# An antibody Fv against a HicA family toxin

Our target is a type II toxin-antitoxin system HicA family toxin from Anaerolinea sp.

Target sequence: MGRLTGFSGREVRRVAVETGWEHLRTTGDHFHYGKVGNPLNLSIPDHRSIAPGTLRQIIKTMGLTPDEFLRLAKK

Starting Fv, numbered sequentially along each chain: VH: QVQLKQSGPGLVQPGGSLSITCTVSGFLLSSYHMHWVRQSPGKGLEWLGVIWVDGSTLYNTPFTSRLSINKDNSKSQVFFKMNSLQSNDTAIYYCARTGPGSIRRLEYWGQGTLVTVSA VL: DIQMTQSPVILSVSPGERVSFSCRASQSVDFLLHWYQQRTNGSPRLLIKYDDILVSGIPSRFSGSGSGTDFTLSINSVESEDIADYYCQQSYGMISTFGAGTKLELK

This is the structural model for those sequences.
């Protein structure tokens, strides 16, 4: 649980584009993404810190494990 | 192979209309968004608009009153029409296709159509 | 509308030199910034997407950096085939815009 703390919306959006998610639009403080072959849309808040529970759901939607996300986010 | 081949008139009088046909091959037009971009010495590359896979369009604000983009998926053709041309509309006009899964990054471009509006 | 300002207008270099192209946005475009190359008599070619992600098939001597409003395209060691015009494009706004371009030429 503590491993998914301290990530900003920007860091999560970087992982999204690096893993093939395409920015569709920004509505309010949320960035929306889509990916070919995935019926779900990804919505990422533009927050300085994303709540770990919210981040876990975003990672799952990306089709990543927490370990895969952590490796991609450590650049 | 993905190819975009453009037609075009070349010379337009002020106040006239421009029509360009972009004929595509190597992909299904029903599966990709198609964009139009022009290039002029004064403004460089200028995005004009897009026709989405579902046939709806979005035009750059200055062109909304005089630009029309249509397509015929069965003929693999996209049609660009612009009215009321003036001298500052002299440019090379391109059709372009996005990459897979992309809606805004333009990976395949037509050869361009030079359009000159003479006074 | 988001204005994209590229500088300089012309870069003159010798083969093997490192060169950098500047692109500045009138407001933040996050990292939603892309770079294109256009050779003489050619159509534009996408080089870099989302600020710094190299497009498949593009030589590794090309790289991008920046964020927000200030972006840089770099060529580590210029080759003769790199002589072209270079454009940046933002996709943050509903209406996408390009810079006016920077011409790369040989001394």
């Amino acid at each position: 649980m503590g491993r998914l703390t301290g990530f900003s919306g920007r860091e999560v959006r970087r992982v999204a584009v690096e893993t093939g998610w395409e920015h569709l639009r920004t509505t309010g403080d949320h960035f929306h993404y889509g990916k070919v072959g995935n019926p779900l849309n990804l919505s990422i808040p533009d927050h300085r810190s994303i709540a770990p529970g919210t981040l876990r759901q975003i990672i799952k939607t990306m089709g990543l494990t927490p370990d895969e996300f952590l490796r991609l986010a450590k650049k | 192979q993905v190819q975009l081949k453009q037609s075009g008139p070349g010379l337009v009088q002020p106040g006239g209309s421009l029509s360009i046909t972009c004929t595509v091959s190597g992909f299904l037009l029903s599966s990709y968004h198609m964009h139009w971009v022009r290039q002029s010495p004064g403004k460089g590359l200028e995005w004009l608009g897009v026709i989405w896979v579902d046939g709806s369009t979005l035009y750059n604000t200055p062109f909304t009153s005089r630009l029309s983009i249509n397509k015929d998926n069965s003929k693999s053709q996209v049609f660009f029409k612009m009215n009321s041309l003036q001298s500052n509309d002299t440019a090379i006009y391109y059709c372009a296709r996005t990459g897979p899964g992309s809606i805004r990054r333009l990976e395949y471009w037509g050869q361009g159509t030079l359009v000159t509006v003479s006074a | 509308d988001i204005q994209m300002t590229q500088s300089p207008v012309i870069l003159s270099v010798s083969p093997g030199e490192r060169v950098s192209f500047s692109c500045r946005a009138s407001q933040s475009v996050d990292f939603l910034l892309h770079w294109y190359q256009q050779r003489t008599n050619g159509s534009p070619r996408l080089l870099i997407k989302y600020d710094d992600i190299l497009v498949s098939g593009i030589p590794s001597r090309f790289s991008g950096s920046g964020s927000g409003t200030d972006f840089t395209l770099s060529i580590n060691s210029v080759e003769s085939e790199d002589i072209a015009d270079y454009y940046c494009q933002q996709s943050y706004g509903m209406i996408s815009t390009f810079g006016a371009g920077t011409k790369l030429e040989l001394k």

Every structure and every effect on binding that follows is a computed prediction, not a measurement.

## 1. VL positions 31 and 50

We begin in VL with F to V at position 31 and Y to F at position 50. Basically, these push predicted binding far below that of the parent, our best design so far.

In the parent, VL F31 in CDR-L1 lies against the target's helical R10, R13, R14 and V17. VL Y50 in CDR-L2 touches target V17 and hydrogen-bonds to E22, while its backbone bonds to R14. The variant gives up a ring and a hydroxyl, and cannot be placed reliably on the target. Either loss could matter.

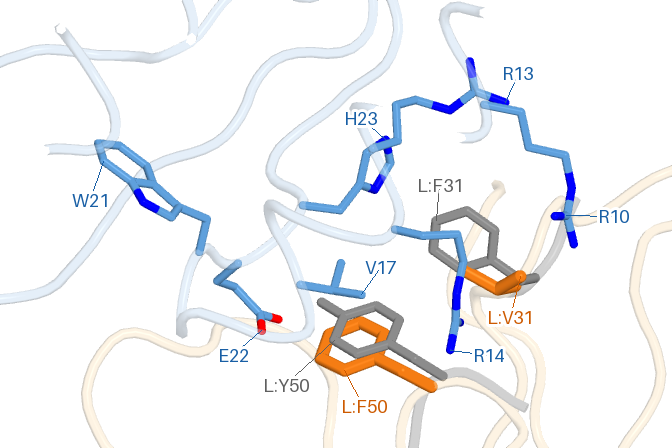
VL F31V and Y50F overlaid on the parent's pose near target R13, R14, V17 and E22, with old side chains gray, new ones orange and target residues blue. The close-ups each come from a single predicted structure, whose polar contacts are dashed; the text follows the consensus of the predictions, so the two can differ.

## 2. VL positions 31 and 50

Now take F to P at VL position 31 and Y to W at VL position 50. Compared with the parent, this pair produces much looser predicted binding.

No dependable pose emerges. Proline offers little surface to the target helix and constrains the loop, while tryptophan may not reproduce tyrosine's bond to target E22.

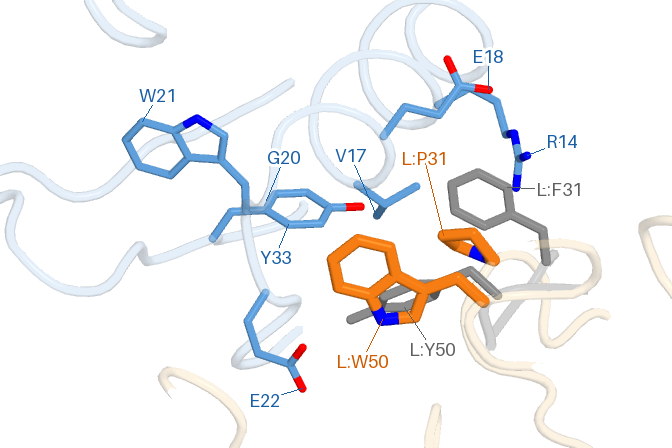
VL F31P and Y50W overlaid on the parent's pose near target R14, V17 and E22.

## 3. VL positions 30 and 31

What happens to predicted binding with D to S at VL position 30 and F to I at VL position 31 is that it drops sharply.

VL D30 forms a salt bridge with target R13, which neutral serine cannot keep. Isoleucine is hydrophobic but lacks a flat face to lay along arginine side chains. Both are plausible costs, though the pose is too uncertain to show either.

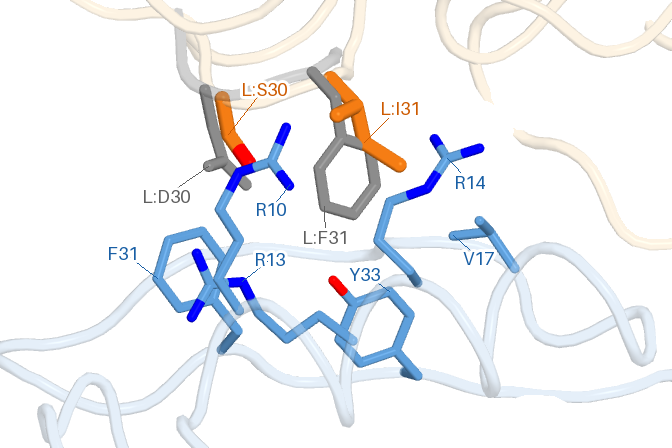
VL D30S and F31I overlaid on the parent's pose near target R10, R13 and R14.

## 4. VH position 105 and VL position 92

In simulations of the complex, the variant with R to N at VH position 105 and Y to L at VL position 92 is predicted to bind less favorably than the parent.

VH R105 in CDR-H3 pairs with target E22, and VL Y92 in CDR-L3 rests against target F31, a strand residue. We remove a charge and an aromatic partner together, and the placement becomes unreliable.

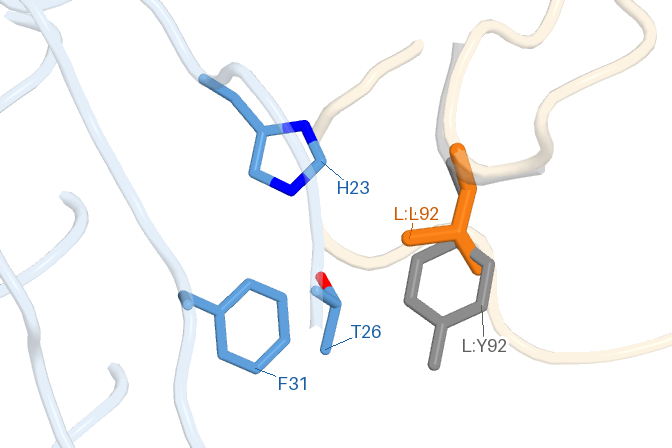
VL Y92L overlaid on the parent's pose near target H23, T26 and F31.

## 5. VL position 92

Benchmarked against the parent, the variant with Y to W at VL position 92 ranks lower for predicted binding.

Tryptophan keeps an aromatic ring available for target F31, yet the model finds no convincing pose. Aromatic character alone seems insufficient, and tyrosine's shape or hydroxyl may count.

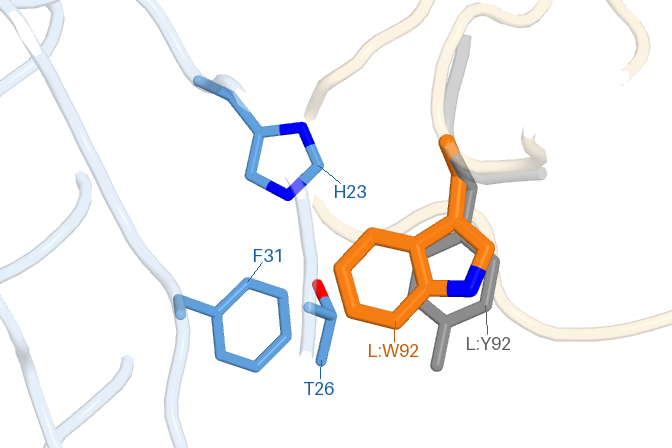
VL Y92W overlaid on the parent's pose near target H23, T26 and F31.

## 6. VL position 31

Predicted affinity following F to Y at VL position 31 turns out much lower.

Notice that one added hydroxyl is enough to leave the pose in doubt. Phenylalanine presumably fits snugly among target V17 and the three arginines, with little tolerance for a polar tip.

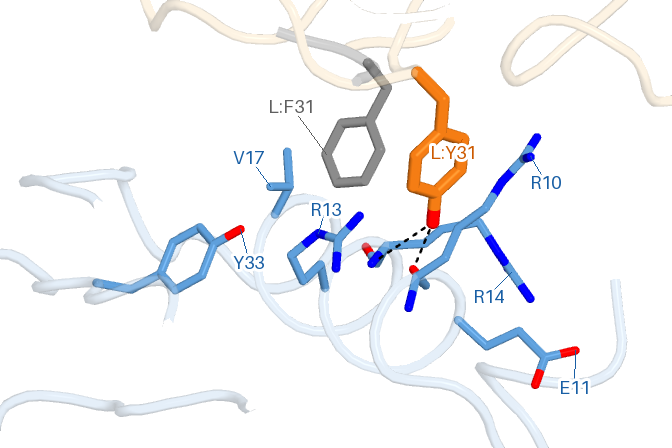
VL F31Y with target R10, R13, R14 and V17.

## 7. VL positions 31 and 50

Next come F to W at VL position 31 and Y to W at VL position 50. Basically, they push predicted binding steeply downward.

Both original rings touch target V17, so enlarging both could crowd that spot, although we have no trustworthy pose to check. Position 31 has now fared badly with smaller and larger residues, which suggests a close match to phenylalanine.

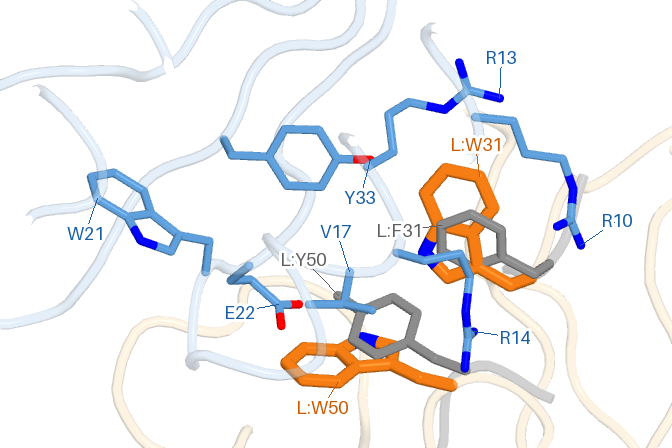
VL F31W and Y50W overlaid on the parent's pose near target R14, V17 and E22.

## 8. VL positions 93 and 94

In VL, G to S at position 93 and M to S at position 94, when compared with the parent, produce tighter predicted binding. This variant becomes the parent.

Neither CDR-L3 position holds a lasting contact with the target, before or after. Elsewhere, VH R104 gains a hydrogen bond to the backbone of target L24, and VL Y50 now leans against target E22. The serines may settle the loop and its neighbors, but we cannot say which deserves the credit.

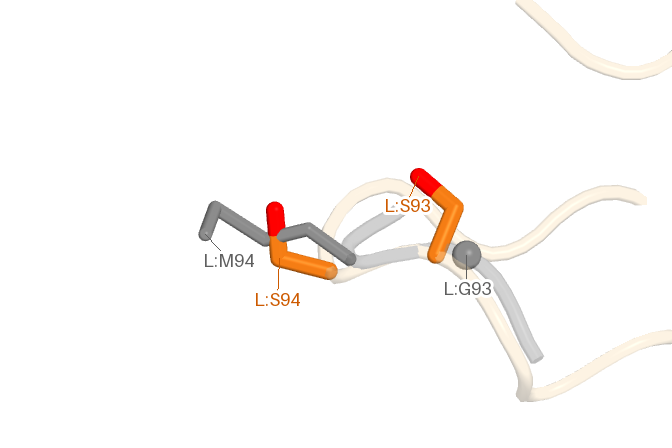
VL G93S and M94S, with no target residue close enough to be drawn.

## 9. VL positions 29 and 52

What happens to predicted binding with V to I at VL position 29 and D to S at VL position 52 is that it goes up. We carry both forward.

Position 29 makes no regular target contact with either residue. At 52, a salt bridge to target R14 becomes a hydrogen bond. Meanwhile VL D51 takes up a salt bridge with R14, and VL S67 bonds to target R10. So R14 keeps an acidic partner, and the rearranged network may explain the gain, though V29I could contribute indirectly.

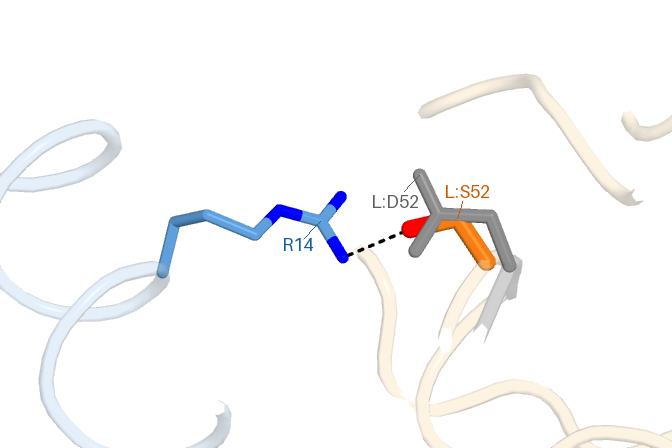
VL D52S with target R14.

## 10. VL position 52

In simulations with the target, the variant with S to G at VL position 52 is predicted to bind far less favorably than the parent.

The hydrogen bond to target R14 disappears with the side chain. VL Y50 also loses its packing against target E22 and its bond to the H23 backbone, and VL I53 leaves target V17. Glycine's flexibility probably unsettles CDR-L2 as a whole.

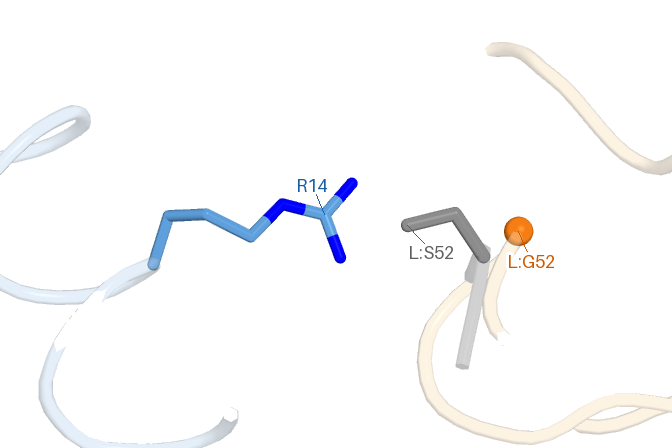
VL S52G with target R14.

## 11. VH position 105 and VL position 51

Benchmarked against the parent, the variant with R to H at VH position 105 and D to W at VL position 51 ranks far lower for predicted binding.

These residues supply the salt bridges to target E22 and R14, respectively. Histidine is shorter and mostly neutral, and tryptophan is bulky and uncharged. Losing both charge pairs may be why no clear pose remains.

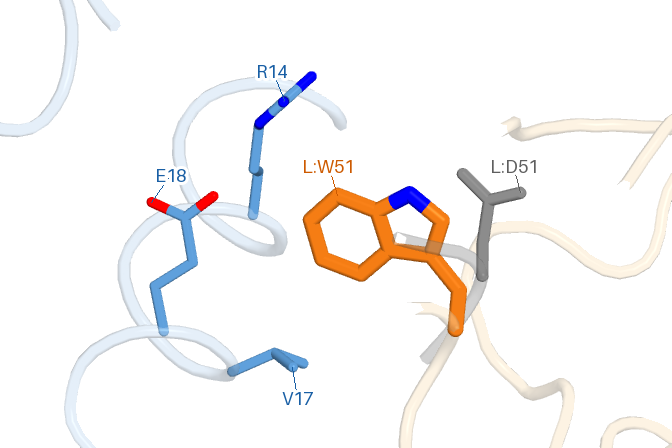
VL D51W with target R14, V17 and E18.

## 12. VL position 92

Predicted affinity following Y to I at VL position 92 turns out lower.

In this parent, the tyrosine spans target T26 and F31. Isoleucine touches target H23 instead, and the antibody sits in a different pose. As with tryptophan, hydrophobicity does not seem to replace tyrosine's particular fit.

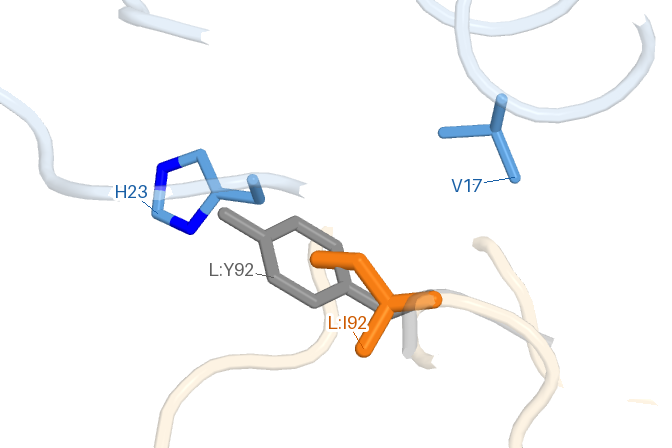
VL Y92I near target V17 and H23, with the parent overlaid on the new pose.

## 13. VH position 104 and VL position 32

Now we try R to T at VH position 104 and L to V at VL position 32. Basically, they push predicted binding a long way down.

VH R104 reaches the backbone of target L24, and VL L32 touches target H23 and F31. Neither shorter residue maintains a contact, so reach is a likely issue. The bridge from VL D51 to target R14 goes too.

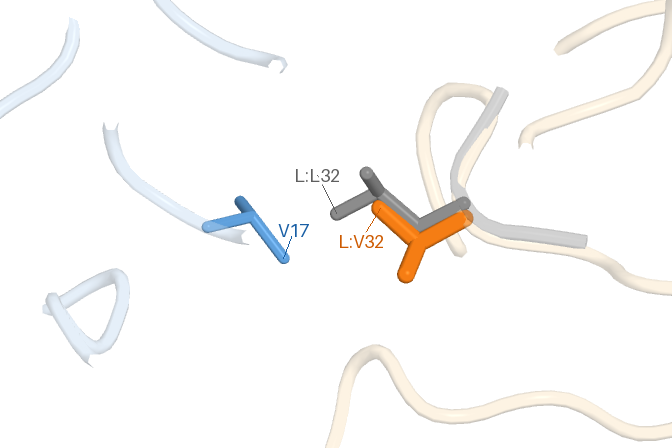
VL L32V near target V17, with the parent overlaid on the new pose.

## 14. VH position 102 and VL position 92

S to N at VH position 102 with Y to H at VL position 92, compared with the parent, produces much looser predicted binding.

The pose shifts. VH S102 sits against target E22, whereas the asparagine makes hydrogen bonds to the backbone of target V17 and E18. VL H92 keeps no hold on target T26 or F31. VH I103 and R104 leave target L24 for E22, and VH R105 switches from E22 to E18. The new bonds apparently do not compensate for the lost grip on the strands.

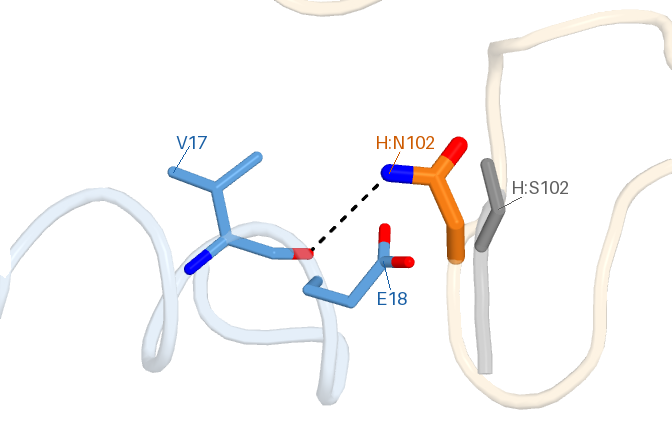
VH S102N near target V17 and E18, with the parent overlaid on the new pose.

## 15. VL position 52

What happens to predicted binding with S to Y at VL position 52 is that it rises, and we keep the replacement.

Serine bonds to target R14, while tyrosine both lies against and hydrogen-bonds to target E18, further along the helix. Two bonds are lost, from the VL Y50 backbone to target R14 and from VL S67 to target R10. A ring with a polar tip seems to more than repay them.

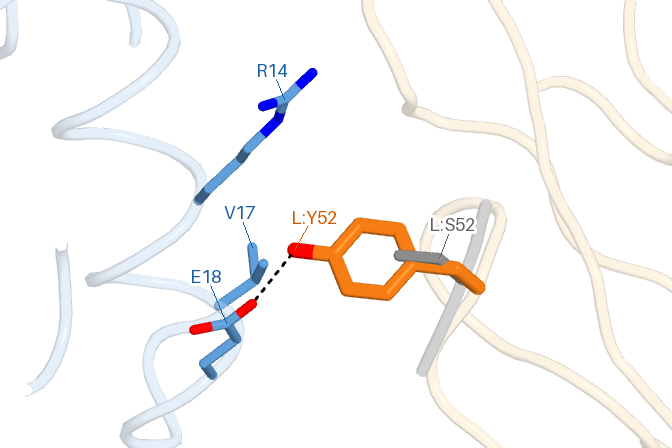
VL S52Y with target R14, V17 and E18.

## What this target wants

That last variant is our best overall, with much stronger predicted binding than the start and a confidently modelled interface. It carries four replacements, all in VL: V29I, D52Y, G93S and M94S.

Final sequence: VH: QVQLKQSGPGLVQPGGSLSITCTVSGFLLSSYHMHWVRQSPGKGLEWLGVIWVDGSTLYNTPFTSRLSINKDNSKSQVFFKMNSLQSNDTAIYYCARTGPGSIRRLEYWGQGTLVTVSA VL: DIQMTQSPVILSVSPGERVSFSCRASQSIDFLLHWYQQRTNGSPRLLIKYDYILVSGIPSRFSGSGSGTDFTLSINSVESEDIADYYCQQSYSSISTFGAGTKLELK

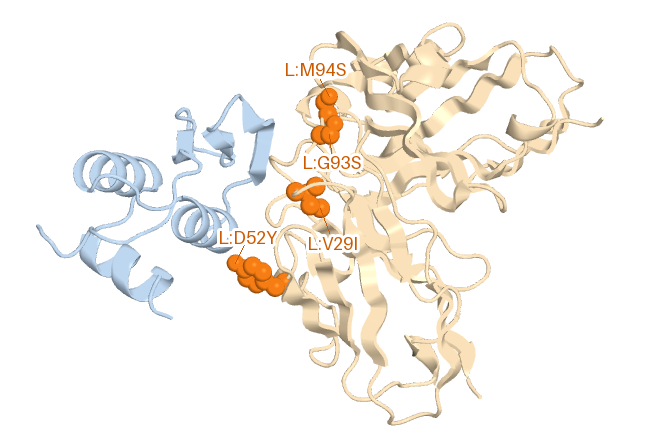
The whole final complex, with the target pale blue, the binder pale orange and side chains that differ from the start as orange spheres.

Along the target helix, the predictions favor phenylalanine at VL 31 against R10, R13, R14 and V17, with acidic VL D30 pairing with R10 and R13. They favor tyrosine at VL 52 for target E18, beside hydrophobic VL I53. VL Y50 links the helix to the strand, bonding to target E22 and the H23 backbone.

On the strands, they favor tyrosine at VL 92 for target T26 and F31, and leucine at VL 32 for target H23. In VH, small S102 and positively charged R105 meet target E22, while hydrophobic I103 and long R104 hold target L24. Behind the interface, they favor the serine pair at VL 93 and 94.

The clearest things to avoid are tyrosine at VL 31, glycine at VL 52, and tryptophan or isoleucine at VL 92. The predictions also discourage removing the charges at VL 30 and 51 or VH 104 and 105, altering VL Y50, and shortening VL L32, although that evidence comes only from paired replacements.